# Reshaping a Two-Helix Minibinder Against a DoxX Family Membrane Protein

## The target and its site

The target is a DoxX family membrane protein, or possibly one domain of it. Proteins of this family are embedded in the membrane, and much of their surface is accordingly greasy.

Target sequence: MNENIGHLVALIYGVPFIWIGVKHFIDPEWFEPIVPEILGSARFWVYASGAFEILLGIGIIHPMYRSEAALGMALMLIALYWANLNMWINDIPIGGNTFSNRAHVLRGIIQAALIGAALWIGDWIPSRR

The binder is a 71-residue minibinder whose contacts come mainly from two helices.

Starting binder sequence: QEKKMSKKEMKFMESMMEEMADLLFDLVFKLFDDDDDGDGKVKKIITIIILLHILQQMFLYYYIYSKREER

Modelled complex:
């Protein structure tokens, strides 16, 4: 991939993660309901995940750290998907009834695409150049 | 800033997310099916990444709203 194009793509990928990570610190109470109760302190995990999102987003944008940060981002996205998959398997209601099976499948596909994009940006995928 | 959505509005948002996902899948398929030069390929990649972020944000808001109504 062209080096200038690679920088642009990494910027477009990383900036939204930095933004959402910052929002975790601005309004942590908004994010607390999605933290699984088994983890305990929702406030701590909101702050921790926000910090990871900021650091990994910055790291993806920076060419020196991009490869390592992309791998970290992929691992973080896998971990976050585990929590979502746990909700689906346990049939935990959202809005009175379960979140539809189709919506859960779509969520998984979007998550997988984000993971794949991170790995592609970090040059972890052996693909045509 | 407090945002409240009815169940009817949540269903509408789900429908929009599905339509945007269909567009995303079409673009991804065309990206792998096309032998476009660098400019066409880059445009598709950027559009795909933007769509992924929009969809992730919509799913995040949907989860948060649903959890706030149930907890």
């Amino acid at each position: 991939m062209n080096e200038n194009i690679g920088h642009l793509v990494a910027l477009i990928y990383g900036v939204p993660f930095i933004w959402i990570g910052v929002k975790h610190f601005i309004d942590p109470e908004w994010f607390e309901p999605i933290v699984p109760e088994i983890l305990g302190s929702a406030r701590f995990w909101v702050y921790a995940s926000g910090a990871f999102e900021i650091l990994l987003g910055i790291g993806i944008i920076h060419p020196m750290y991009r490869s390592e940060a992309a791998l970290g981002m992929a691992l973080m996205l896998i971990a976050l998907y585990w929590a979502n998959l746990n909700m689906w398997i346990n049939d935990i209601p959202i809005g009175g009834n379960t979140f539809s099976n189709r919506a859960h499948v779509l969520r998984g596909i979007i998550q997988a695409a984000l993971i794949g994009a991170a790995l592609w940006i970090g040059d972890w995928i052996p693909s045509r150049r | 800033q407090e945002k409240k959505m009815s169940k009817k509005e949540m269903k509408f948002m789900e429908s929009m997310m599905e339509e945007m996902a269909d567009l995303l899948f079409d673009l991804v398929f065309k990206l792998f099916d096309d032998d476009d030069d660098g400019d066409g390929k880059v445009k598709k990649i950027i559009t795909i990444i933007i769509l992924l972020h929009i969809l992730q944000q919509m799913f995040l808001y949907y989860y948060i709203y649903s959890k706030r109504e149930e907890r």

The structures here are models, and whether each change helped or hurt binding is likewise a computed prediction that no experiment has checked.

The target's site is mostly oily and aromatic. I5, L8, I12, Y13, P16 and F17 line one stretch, W30, F31, P33 and I34 another, and F99, L106, I109, I110 and L114 a third. A few polar or charged residues interrupt it: D27, K23, D91, R102, R107 and Q111. In the starting model, the binder's helix 1 reaches F99 and L106 through E14, E18, A21 and F25. Helix 2 does most of the work, running from V42, near I5, to R68, near W30 and P33. Each round below altered the running best, and a change was kept only if the new design ranked better.

## Helix 2, from its middle to its tail

The first round combined L55F, I64L and K67I. In the starting binder, L55 packed on the target's I110, I64 sat against W30, F31 and I34, and K67 lay along P33 and I34. The triple mutant ranked worse, so the starting design stayed. The model could not place the mutant reliably, which leaves its new contacts unknown. One possible reason is that phenylalanine was too bulky for the spot beside I110.

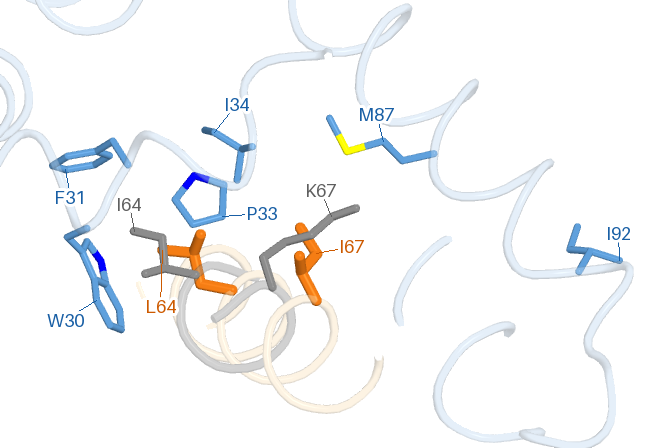
Binder mutations K67I and I64L near target residues W30, F31, P33 and I34, with the old side chains in gray, the new ones in orange and the target in blue. Here and below, any dashes link polar atoms that lie close in one sampled model; a bond that most other predictions lack is treated as absent in the text.

Round 2 tried L24A, H53F and R68E. L24, on helix 1, only grazed I110. H53 hydrogen-bonded to the backbone of the target's Y13 and nestled against Y13, P16 and F17, while R68 packed on W30 and P33. This set also ranked worse and was dropped. Again no dependable pose emerged. Phenylalanine keeps an aromatic ring but cannot make histidine's side-chain hydrogen bond, which may have contributed.

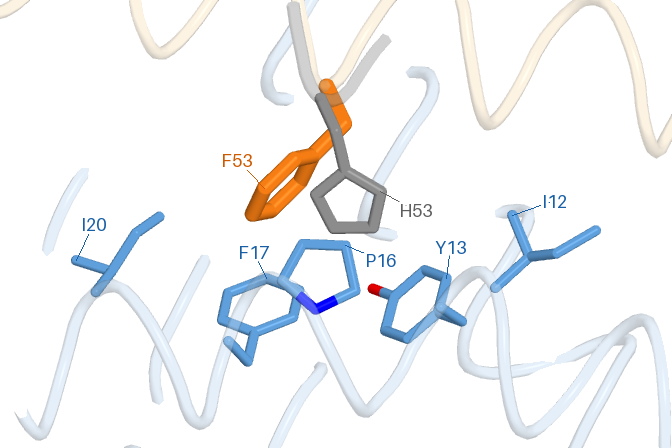
Binder mutation H53F beside target residues Y13, P16 and F17.

Round 3 moved to the binder's tail with E69N and R71Q. E69 had no steady contact with the target, and R71 merely brushed P33. The pair ranked better and became the running best. Neither N69 nor Q71 held a steady target contact, so the interface does not explain the gain.

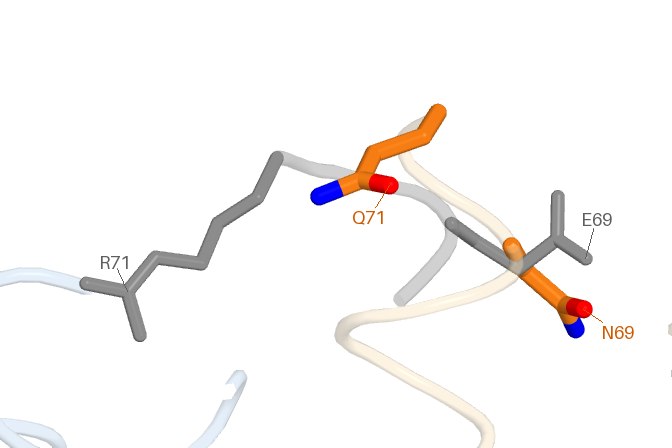
Binder mutations R71Q and E69N at the tail of helix 2, with the old binder laid onto the new pose and no target residue close enough to draw.

## The faces toward L106, Q111 and F99

Round 4 paired E18D on helix 1 with Q56L on helix 2. E18 packed on the target's L106, while Q56 hydrogen-bonded to Q111 and packed on L114. The double mutant ranked far worse, and the running best was unchanged. Its pose was too uncertain to read. Leucine suits L114 but cannot hydrogen-bond to Q111 through its side chain, a plausible part of the loss.

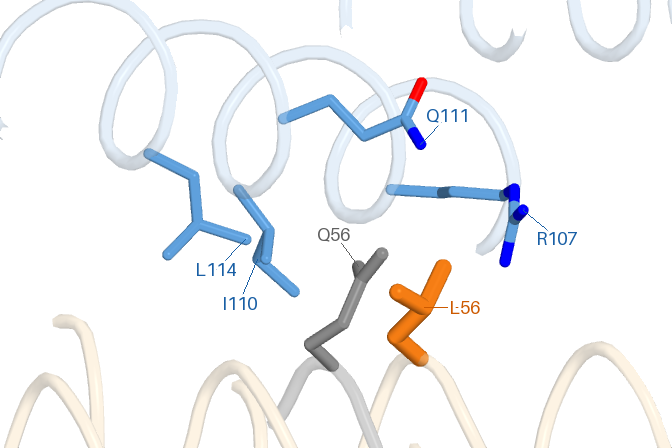
Binder mutation Q56L near target residues I110, Q111 and L114.

Round 5 joined Y62W to R68M. Y62 made only slight contact with F99, and R68 packed on W30. This pair, too, ranked far worse and was discarded. With no reliable model of the mutant, and such modest contacts beforehand, the size of the drop remains unexplained.

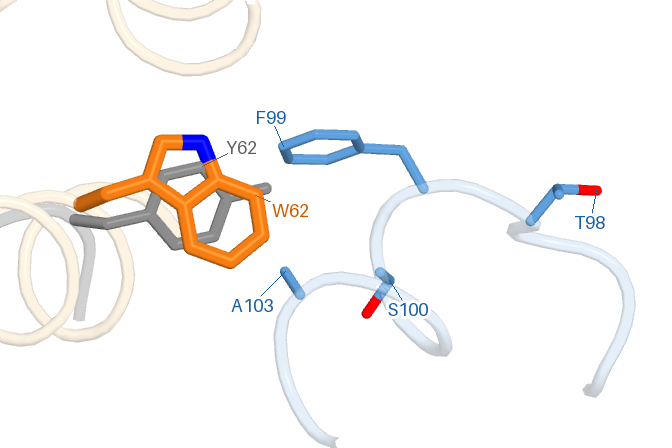
Binder mutation Y62W near target residues F99 and A103.

Round 6 brought in I46T and Y65I. I46 was buried against the target's L8 and I12, and Y65 rested on W30. The result ranked worse, leaving the running best in place. The new contacts could not be resolved. Threonine is smaller and more polar than isoleucine, probably a poorer match for L8 and I12.

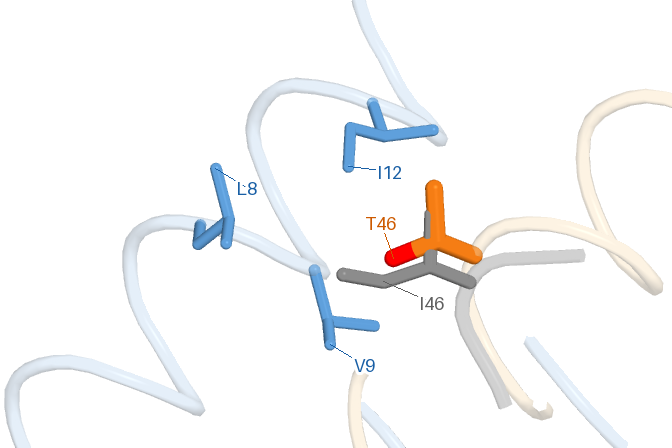
Binder mutation I46T facing target residues L8, V9 and I12.

Round 7 returned to two earlier positions with L24Q and L55I. L24 still only skimmed I110, which L55 packed on more firmly. Despite the mildness of L55I, the pair ranked far worse and was not kept. The model offered no trustworthy placement. A polar glutamine near oily I110 may have been unwelcome, although the two changes cannot be separated.

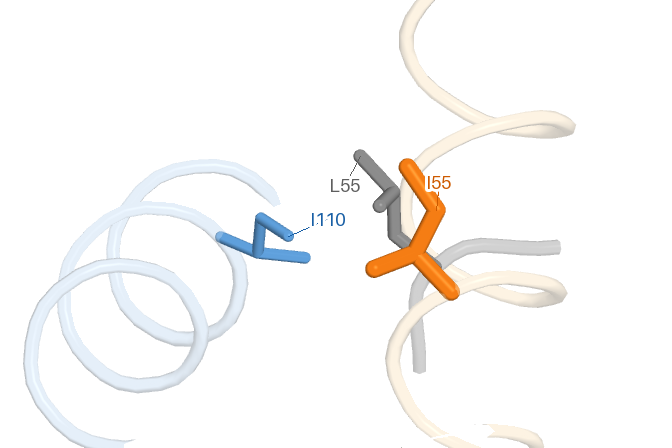
Binder mutation L55I beside target residue I110.

## Polar anchors and greasy contacts along helix 2

Round 8 combined Q1Y, in the loop at the start of the binder, with Y63L. Q1 hardly met W30, whereas Y63 hydrogen-bonded to the target's H104 and packed on H104 and R107. The combination ranked worse and went no further. Its binding pose was unclear. Leucine has neither tyrosine's hydroxyl nor its ring, so lost contacts around H104 and R107 are a reasonable suspicion.

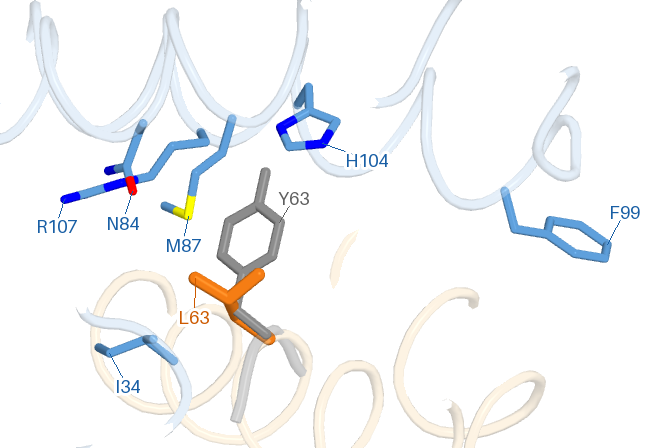
Binder mutation Y63L near target residues M87, F99, H104 and R107.

Round 9 tested H53F again, this time with Q57I. H53 still held the backbone of Y13 and packed on Y13, P16 and F17, and Q57 lightly touched W19 and K23. The pair ranked far worse, so the running best survived. No settled pose was available. The loss of histidine's hydrogen bond is again a fair inference, but Q57I changed at the same time.

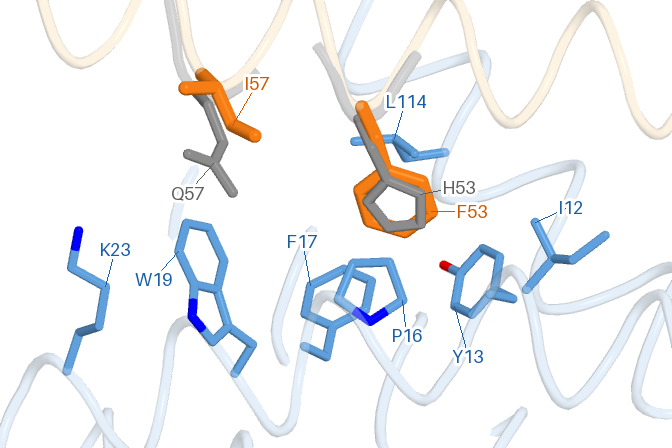
Binder mutations H53F and Q57I near target residues Y13, P16, F17, W19 and K23.

Round 10 introduced Y65M and K67E. Y65 lay against W30, and K67 packed on P33. The double mutant ranked worse and was set aside. The modelled complex was too uncertain to give contacts. Glutamate would put a negative charge in the neighborhood of the target's D91, where repulsion is likely.

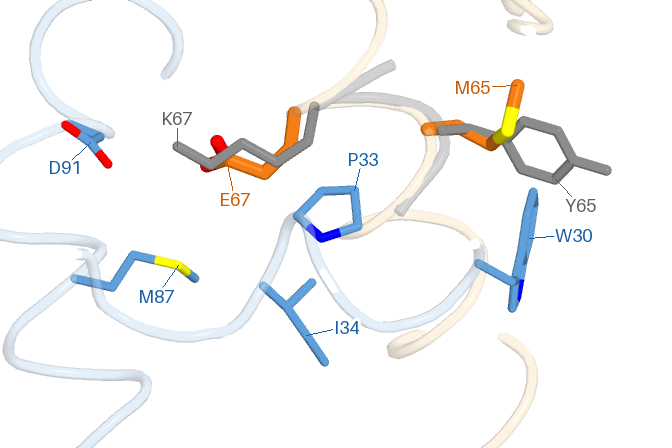
Binder mutations K67E and Y65M near target residues W30, P33, I34 and D91.

Round 11 put Q56E together with I64Q. Q56 hydrogen-bonded to Q111 and packed on L114, and I64 filled a greasy spot beside W30, F31 and I34. This version ranked far worse and was rejected. Its contacts could not be assigned with confidence. Glutamine at position 64 probably pays a cost for placing a polar group against such oily neighbors.

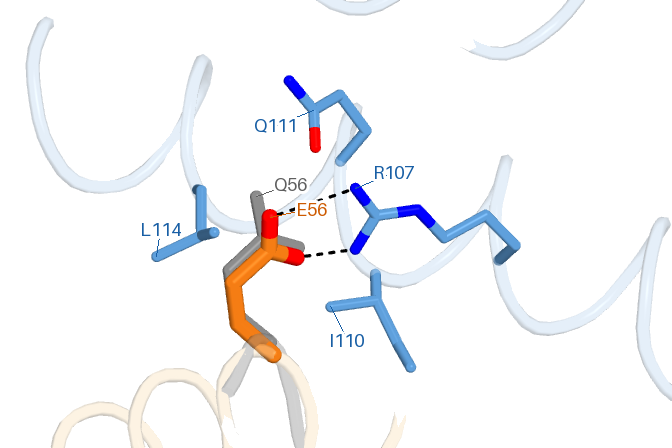
Binder mutation Q56E near target residues R107, I110, Q111 and L114.

Round 12 carried I46H and L52I. I46 packed on L8 and I12, while L52 packed on I110, A113 and L114. The design ranked far worse, and nothing was carried forward. Once more, the mutant's position was unresolved. Histidine is more polar than isoleucine and so presumably fits less well beside L8 and I12.

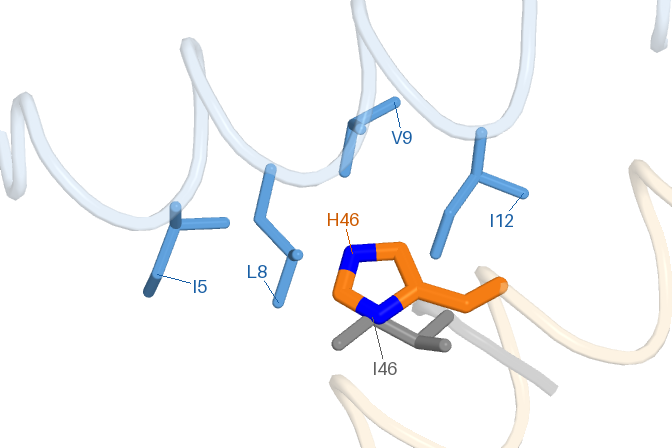
Binder mutation I46H near target residues L8, V9 and I12.

Round 13 tried I49F with Q56M. I49 packed on I12 and Y13, and Q56 kept its hydrogen bond to Q111 and its packing on L114. Here too the pair ranked far worse, and the running best stood. The mutant lacked a dependable pose. The larger phenylalanine may have crowded I12 and Y13, but the change at Q56 is an equally open explanation.

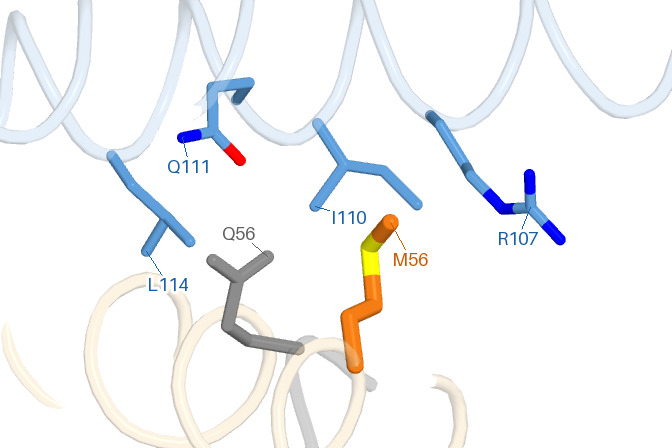
Binder mutation Q56M near target residues I110, Q111 and L114.

## The N-terminal loop and the K23–W30 edge

Round 14 joined E2H, in the N-terminal loop, to L60M on helix 2. E2 had no steady contact, and L60 packed on the target's I20 and F31. The pair ranked better and became the running best. H2 now hydrogen-bonded to D27 and packed on W30, while M60 kept I20 and F31 and added I34. Y63 also gained M87, though E14 lost F99 and I64 lost F31. Replacing a negative glutamate with histidine near the negative D27 is a plausible source of benefit.

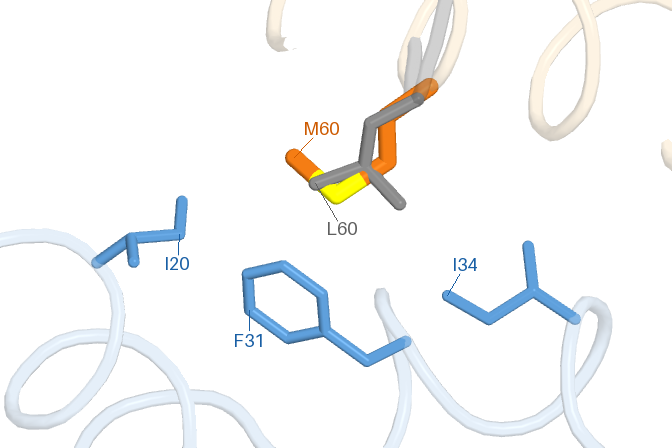
Binder mutation L60M near target residues I20, F31 and I34.

Round 15 changed M60Q and its neighbor Y61E. M60 had just been seen against I20, F31 and I34, and Y61 hydrogen-bonded to K23. The new pair ranked better and replaced the running best. Q60 kept F31 and I34 but gave up I20, and E61 had no steady contact. Y63 picked up R107, while Q56 lost its bond to Q111. These contacts do not account for the improvement.

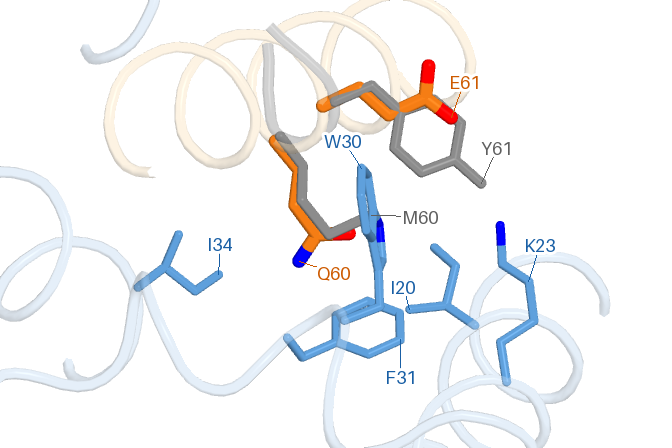
Binder mutations M60Q and Y61E near target residues I20, K23, W30, F31 and I34.

Round 16 combined K44A with Q57Y. Neither K44 nor Q57 had a steady target contact in the running best. The change ranked better and was carried forward. A44 still touched nothing, but Y57 packed on W19 and I20 and hydrogen-bonded to K23. Q56 regained its bond to Q111, while I45 lost V9 and Y63 lost R107. Tyrosine's mix of ring and hydroxyl probably suits this partly greasy, partly charged corner.

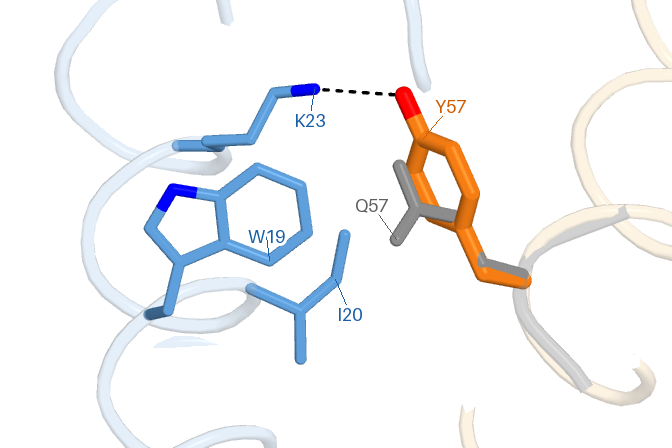
Binder mutation Q57Y near target residues W19, I20 and K23.

Round 17 paired E14Y on helix 1 with I64M on helix 2. E14 packed on F99, and I64 packed on W30, F31 and I34. The design ranked far worse and was dropped. This time the contacts were readable: Y14 kept F99 and added A103, and M64 gained P33 but lost F31. Elsewhere, M17 and E18 let go of F99, and Q60 let go of F31. The added contacts probably did not make up for those lost around F99 and F31.

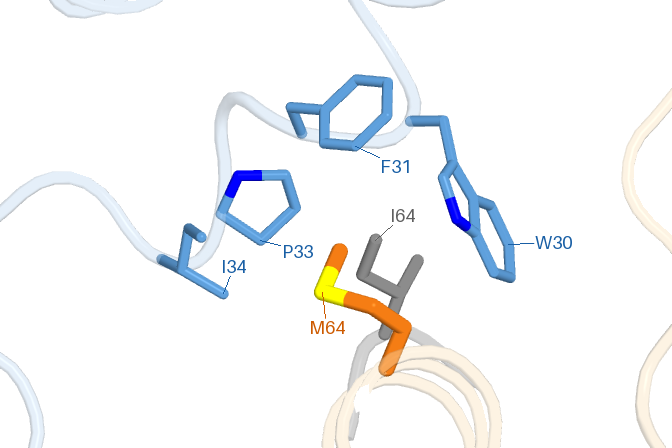
Binder mutation I64M near target residues W30, F31, P33 and I34.

## Helix 1 and the connecting loop

Round 18 altered L27N and F29D on helix 1 together with D36V in the loop between the helices. None of the three original residues had a steady contact with the target. The triple mutant ranked better and became the running best. N27, D29 and V36 made no steady contact either, so the interface offers no explanation for the gain.

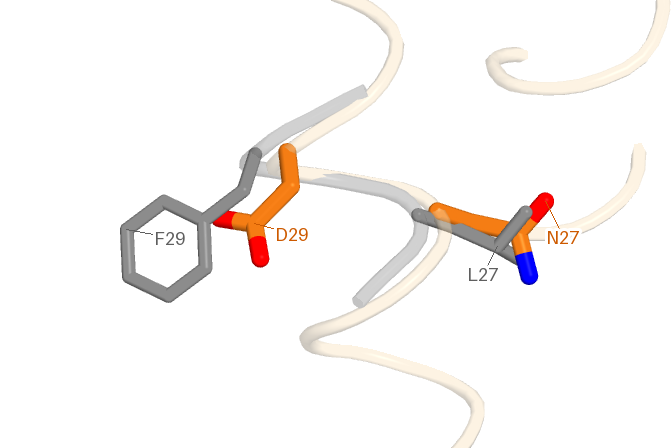
Binder mutations L27N and F29D on helix 1, with no target residue close enough to draw.

This was the overall best design, ranking far better than the starting binder in the predictions. It carries E2H, L27N, F29D, D36V, K44A, Q57Y, L60Q, Y61E, E69N and R71Q.

Final binder sequence: QHKKMSKKEMKFMESMMEEMADLLFDNVDKLFDDDVDGDGKVKAIITIIILLHILQYMFQEYYIYSKRNEQ

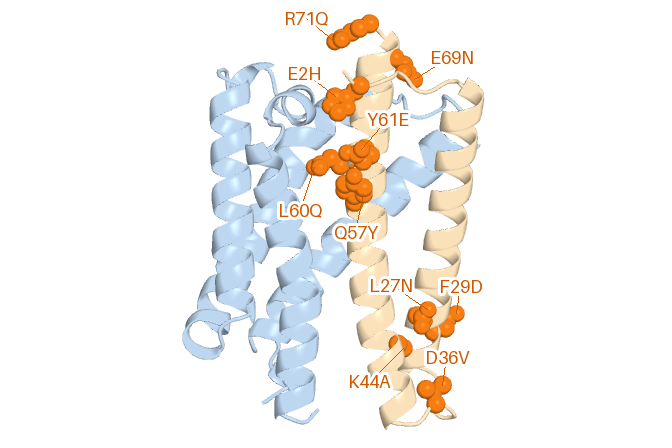
The whole final complex, with the target in pale blue, the binder in pale orange and the side chains that differ from the start shown as orange spheres.

## What this target wants from a binder

The predictions favor a greasy spine along helix 2. I46, I49, L52, L55 and I64 face oily target residues, and every substitution tried at these positions came in a set that ranked worse. Even close relatives fared poorly, such as leucine or methionine at 64 and isoleucine at 55, so shape may matter as well as oiliness. Because each was tested alongside other changes, no single residue is proven essential.

Polar side chains have their own places within that spine. H53 is best left as histidine, since it both bonds to the backbone of Y13 and packs on its neighbors. Q56 meets Q111 and L114, and leucine, glutamate and methionine there all appeared in losing pairs. Its bond to Q111 is not indispensable, however, because one improved design lacked it.

At the edges, charge and aromatic character deserve attention. Histidine at position 2 can meet D27 and W30, and tyrosine at 57 can reach K23 while packing on I20. Y63 and Y65 are worth keeping as tyrosines. K67 forms a modelled salt bridge with D91 in the final design, which argues against an acid there. E70 already places a like charge near D91, a possible weakness that was never tested.

Position 60 warns against a simple rule of adding grease, as glutamine there arrived in an improved pair despite its oily neighbors. Several gains also came from residues that touch nothing on the target. Changes away from the interface are therefore worth trying, even when the contacts cannot say why they help.